The binder covered a largely hydrophobic, helical surface, edged by loops and glutamates, on the transcriptional regulator MntR from Sutterella sp. AM11-39. All structures and outcomes here were computed, not measured.

Target sequence: MSFASNPLIQQGTTTDHNGLTAIQADYLEIIYEELLVNGSARGCAIAKAANVTRSTVTSTMRALKEMGFIHYEPYGTITLTEKGLSTAKDLRRRRQAIEAFFTDIFGTPPQIARELADMNKHGAPDKMVSSLQRLTRFIRAHKDEWLAWERQEASEKPHA

Starting minibinder, 64 residues: MTEEERERKRQLFELVRRDKKIGQELLRDYEEAKKNGGDEEEIREFGRDASELFRNTLRAIMAL

Backbone model:
């Protein structure tokens, strides 16, 4: 999924506590995913993965380099600094937690759930993400009861 | 489980179900607008509203 085509992500609404915009956070996670899957992250591969031009990748990589998240040289491979790696792992964890909430709890279609998660991962506080994970685990642990509750509103509310 | 725990679980389920319904209404409106050639602002409005709902749902749950 290309964040450049994500219609829900928009211009510089806010930066997170690391100074990243939502778009920059998406690029950082894509770099991490390329490293995990292919063992290397190159500008052309990132451009293909993100469905964007190489010039767009270059400008964003330059910004991430200046911010201390990546090591980048033109036509070279891209690697993560310690700050970049830590941040990318955290963003992936946050995205996956938020995505699971939308898919598993709200029943949101997967593509839209991913887009909403990408939009929110960069700005969500740690306590919010932790609470989200606890909620999702709780609902899953009680899923039969939850599904019954969801299907049948307590249509007769006891007022005693 | 204690009676207090049962009541908290009921409150949690009720809150999540209520907000899920609101989120699904937002999604339905978004999908309809998108099908009819919805403009860029309507798409961004959905993103903002869904995110605000998401954060409000979690804040309410954390208060339980």
């Amino acid at each position: 999924m290309s964040f450049a085509s994500n219609p829900l992500i928009q211009q510089g609404t806010t930066t997170d506590h690391n100074g990243l915009t939502a778009i920059q956070a998406d690029y950082l996670e894509i770099i991490y995913e390329e490293l995990l899957v292919n063992g290397s992250a190159r500008g052309c591969a990132i451009a293909k993965a993100a469905n964007v031009t190489r010039s767009t990748v270059t400008s964003t990589m330059r910004a991430l380099k200046e911010m201390g998240f990546i090591h980048y040289e033109p036509y070279g491979t891209i690697t993560l600094t310690e700050k970049g790696l830590s941040t990318a792992k955290d963003l992936r964890r946050r995205r996956q937690a938020i995505e699971a909430f939308f898919t598993d709890i709200f029943g949101t279609p997967p593509q839209i759930a991913r887009e909403l998660a990408d939009m929110n991962k960069h700005g969500a506080p740690d306590k919010m993400v932790s609470s989200l994970q606890r909620l999702t685990r709780f609902i899953r642990a009680h899923k039969d009861e939850w599904l019954a509750w969801e299907r049948q509103e307590a249509s007769e509310k006891p007022h005693a | 489980m204690t009676e207090e725990e049962r009541e908290r679980k009921r409150q949690l389920f009720e809150l999540v179900r209520r907000d899920k319904k609101i989120g699904q209404e937002l999604l339905r409106d978004y999908e309809e607008a998108k099908k009819n050639g919805g403009d860029e602002e309507e798409i961004r409005e959905f993103g903002r509203d869904a995110s605000e709902l998401f954060r409000n749902t979690l804040r309410a749950i954390m208060a339980l």

Binder helix 1 lay across the target's F138, W146 and W149, while helix 2 reached its F101, F102 and L132. Each round made substitutions in the running best, initially this starting design.

## Round 1

L to V at position 12, K to E at position 20 and Y to L at position 30 made the modelled interaction much weaker. No reliable pose emerged. Binder K20 had formed a salt bridge with target E150, so charge repulsion may have contributed.

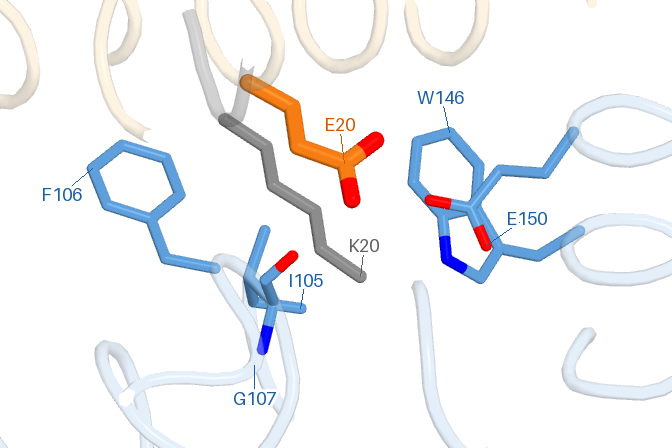
K to E at position 20 (old side chain gray, new orange), with target F106, W146 and E150 in blue. Throughout, dashed lines are the polar contacts of just the one model drawn; the description keeps to bonds found in a majority of the models.

## Round 2

With K to H at position 20 and T to W at position 57, the modelled interaction weakened sharply. The binder's placement was uncertain. Histidine, shorter and mostly neutral, probably paired poorly with target E150, and tryptophan may have crowded target F101 and F106.

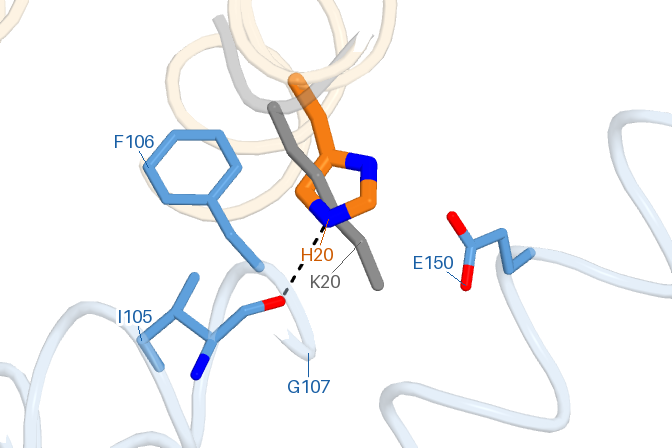
K to H at position 20, beside target F106 and E150.

## Round 3

K to L at position 9, F to Y at position 13 and S to E at position 51 greatly weakened the modelled interaction. The pose shifted: binder L9 took over target F138 and I139 from residue 13, which moved toward target E150 and E153. Position 9 lost its salt bridge to target E145, and position 51 its hydrogen bond to target N120. The new contacts apparently did not compensate.

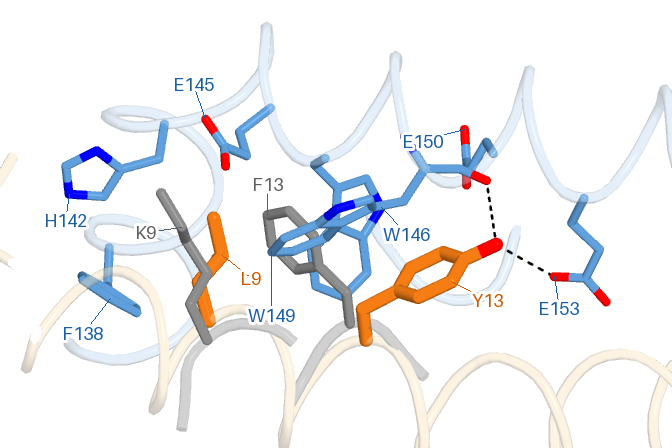
F to Y at position 13 and K to L at position 9, with target F138, E145, W146 and W149.

## Round 4

F to M at position 13, R to M at position 48 and R to G at position 55 left the modelled interaction far weaker. No dependable complex resulted. Methionine may have poorly replaced the ring nestled among target F138, W146 and W149, while glycine removed the side chain bonding to target N120.

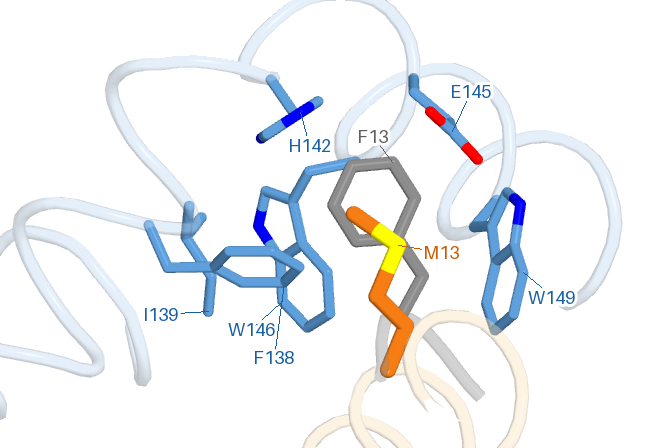
F to M at position 13, among target F138, W146 and W149.

## Round 5

After L to Y at position 12, R to K at position 17 and A to R at position 50, the modelled interaction was much weaker. The pose was unresolved. Small binder A50 had rested against target L116, where a long, charged side chain plausibly fitted badly.

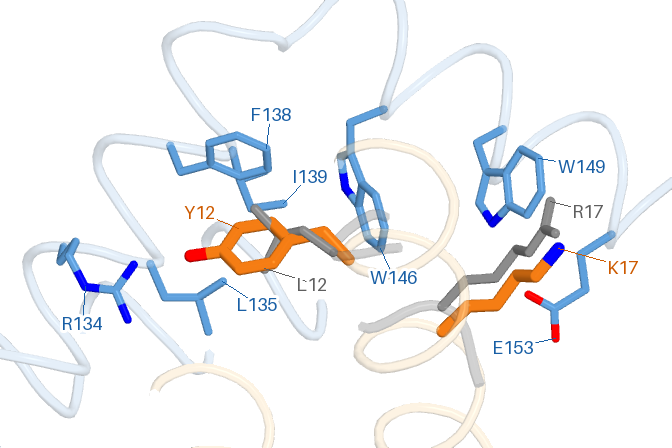
R to K at position 17 and L to Y at position 12, with target L135, F138 and W149.

## Round 6

L to Y at position 12, D to N at position 19 and M to F at position 62 weakened the modelled interaction severely. The bulky rings may have crowded target L135 and S131, though there was no trustworthy pose to check.

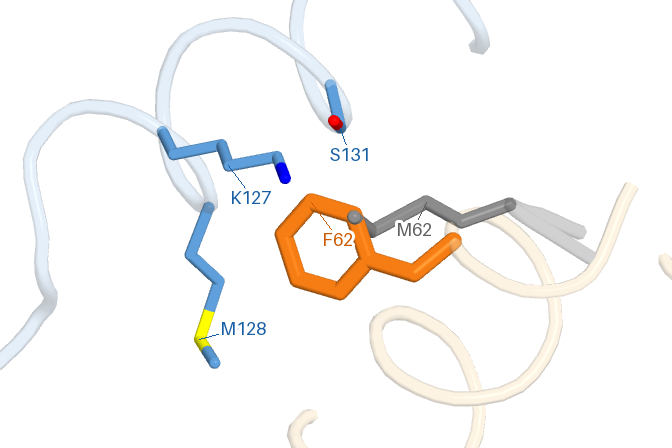
M to F at position 62, near target K127, M128 and S131.

## Round 7

Pairing F to M at position 13 with F to L at position 46 gave a far weaker modelled interaction. The binder could not be placed reliably. Its F46 had contacted target L8, I112 and L116, so each helix presumably lost an aromatic anchor.

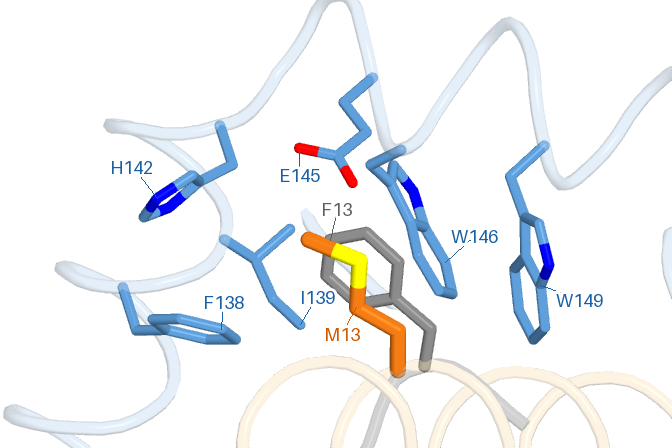
F to M at position 13, with target F138, I139 and W149.

## Round 8

With R to S at position 17, D to Q at position 19 and Y to D at position 30, the modelled interaction got weaker. Binder R17 had spanned target W146, W149, E150 and E153 and hydrogen-bonded to the W149 backbone; serine reached only W146. That loss may have outweighed binder Q19's closer contact with target F106.

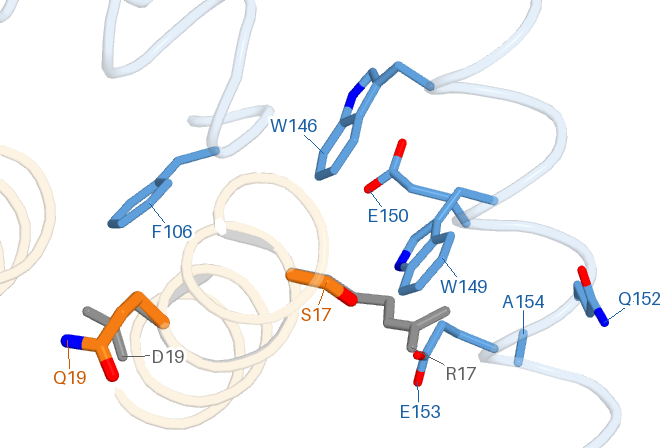
R to S at position 17 and D to Q at position 19, with target F106, W146 and W149.

## Round 9

L to P at position 12, E to V at position 14 and L to I at position 58 made the modelled interaction far weaker. No clear pose remained. Proline likely disrupted helix 1, and beta-branched valine and isoleucine also tend to favor helices less.

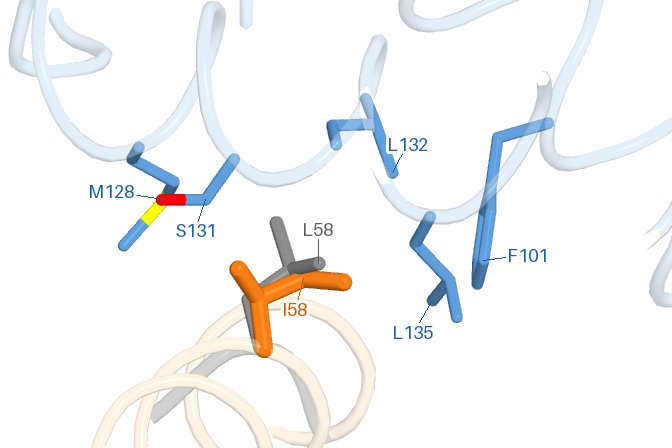
L to I at position 58, near target F101, M128 and L132.

## Round 10

Following E to G at position 25, L to F at position 26 and M to E at position 62, the modelled interaction weakened greatly. Binder E62 gained a hydrogen bond to target S131, while binder L53 lost its packing against target F106. These small changes did not explain so large a drop.

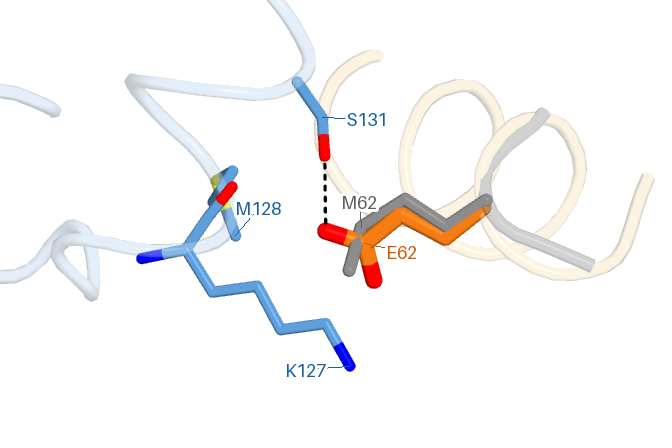
M to E at position 62, beside target K127, M128 and S131.

## Round 11

K to R at position 20, E to A at position 25 and L to M at position 58 made the modelled interaction stronger, and all three entered the running best. Binder R20 kept the salt bridge to target E150 and added a hydrogen bond to the target's I105 backbone, as arginine's multiple donors allow. Flexible binder M58 retained target M128 and L132 while also reaching F101 and S131. Either could have helped, as could helix-friendly binder A25, which made no lasting target contact.

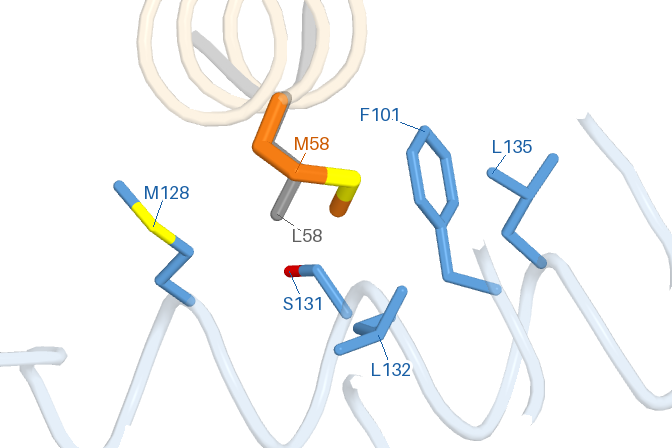
L to M at position 58, among target F101, M128, S131 and L132.

## Round 12

L to I at position 53 and I to V at position 61 left the modelled interaction weaker than in the new running best. Binder I53 still met target F106, but the shorter V61 only grazed target L135, suggesting looser packing there.

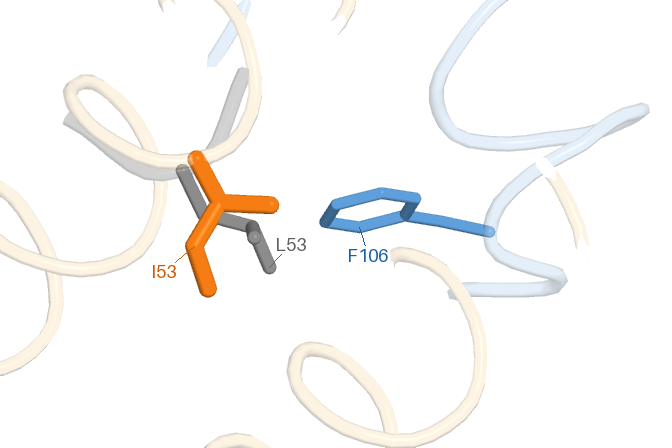
L to I at position 53, beside target F106.

## Round 13

With F to V at position 54 and M to L at position 58, the modelled interaction became much weaker. No credible pose was found. Binder F54 had sat against target I98, F101, F102, M128 and L132. Since leucine had served at position 58 originally, losing the ring was the likelier main cause.

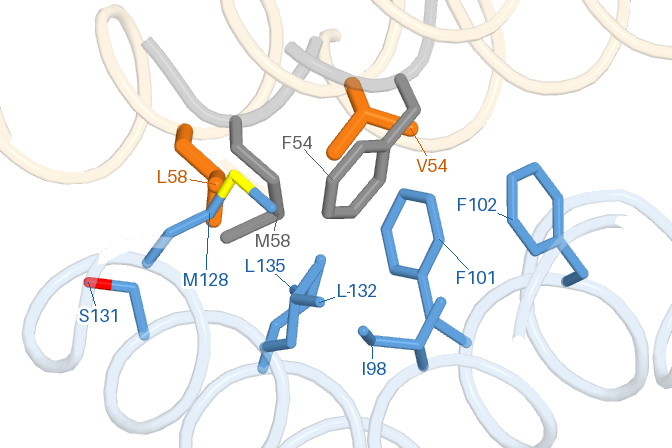
F to V at position 54 and M to L at position 58, with target I98, F101, F102 and L132.

## Round 14

E to M at position 14 and R to N at position 55 weakened the modelled interaction. Binder M14 gained packing against target W149, but N55 lost arginine's hydrogen bond to target N120, perhaps for lack of reach.

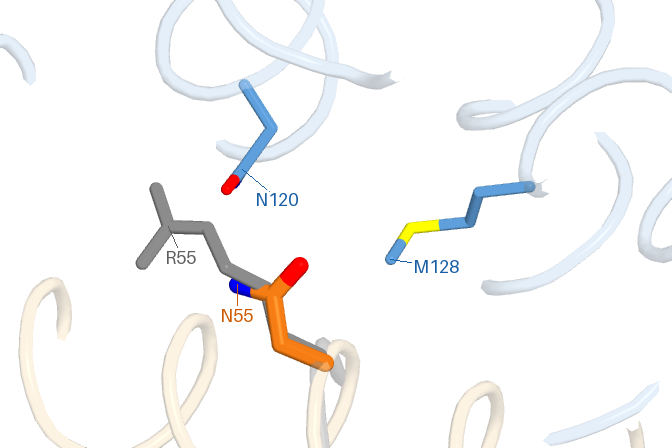
R to N at position 55, near target N120 and M128.

## Round 15

After V to L at position 16 and G to H at position 23, the modelled interaction got stronger, and both substitutions joined the running best. Binder V16 had contacted only target W146; leucine added I105, L135 and I139. Where glycine had offered no side chain, binder H23 lay against target F102 and F106 and hydrogen-bonded to T108. Both seemed to fill unused space, though their effects were not separated.

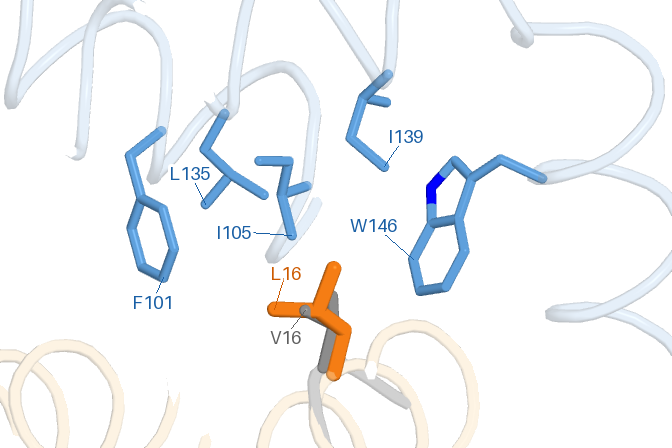
V to L at position 16, among target I105, L135, I139 and W146.

## Round 16

G to A at position 38 and R to Y at position 55 left the modelled interaction essentially unchanged, and neither was kept. Binder Y55 preserved the hydrogen bond to target N120 and added packing against target A124 and M128, without evident benefit. The binder's loop residue 38 had no steady target partner.

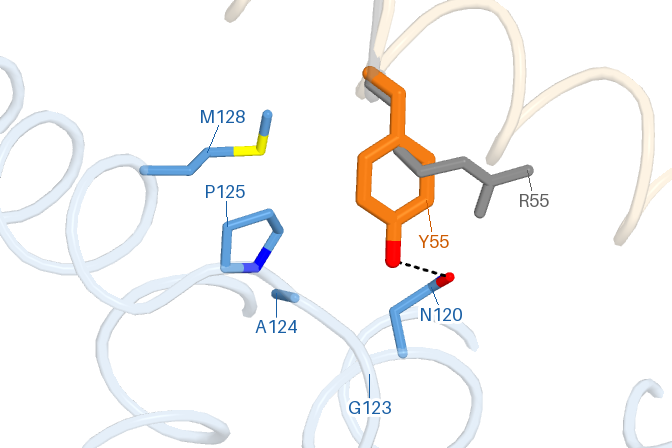
R to Y at position 55, with target N120, A124 and M128.

## Round 17

With L to Y at position 27 and M to Q at position 62, the modelled interaction stayed about level, so the running best stood. Binder Y27 covered target P109 and I112 as leucine had. Binder Q62 merely brushed target K127 and S131, suggesting that close packing there was dispensable.

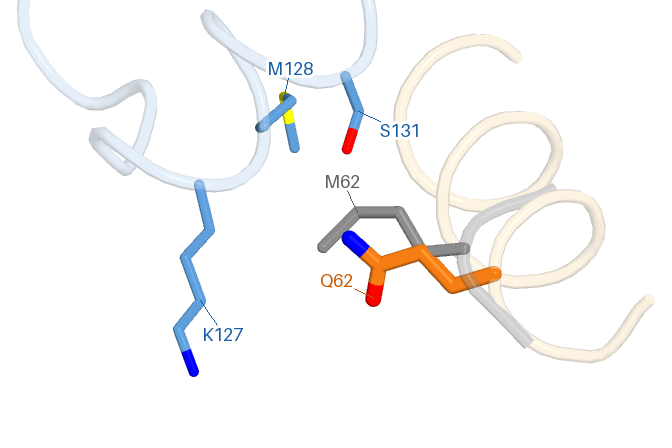
M to Q at position 62, near target K127, M128 and S131.

## The design and its lessons

The best design overall came from round 15 and carried L16, R20, H23, A25 and M58.

Final sequence: MTEEERERKRQLFELLRRDRKIHQALLRDYEEAKKNGGDEEEIREFGRDASELFRNTMRAIMAL

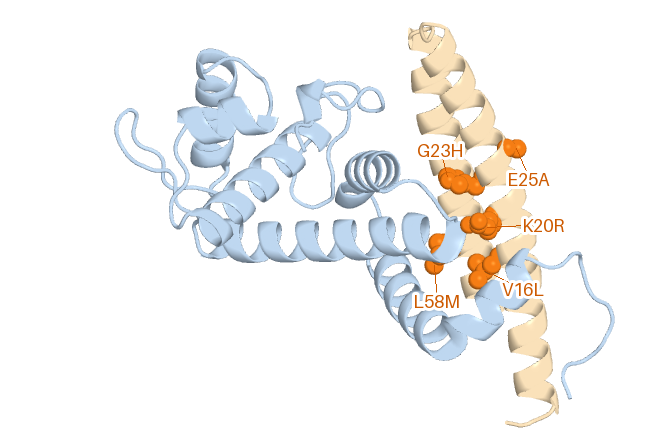
The whole final complex, with the target pale blue, the binder pale orange and side chains that differ from the start as orange spheres.

Because substitutions always came in groups, preferences at single positions are inferences. The predictions favored phenylalanines at binder positions 13, 46 and 54, set against the target's aromatic and aliphatic patches. Around them, they favored leucines at 12 and 16, histidine at 23 and methionine at 58 to extend the packing. Polar contacts seemed to need reach: arginine at 17 for the target backbone around W149, arginine at 20 for target E150, and a long hydrogen-bonding side chain, arginine or tyrosine, at 55 for target N120.

The predictions disfavored designs that removed those aromatic anchors, shortened binder residues 17 or 55, placed an acid at 20 or a bulky charge at 50, or introduced proline or glycine into the helices.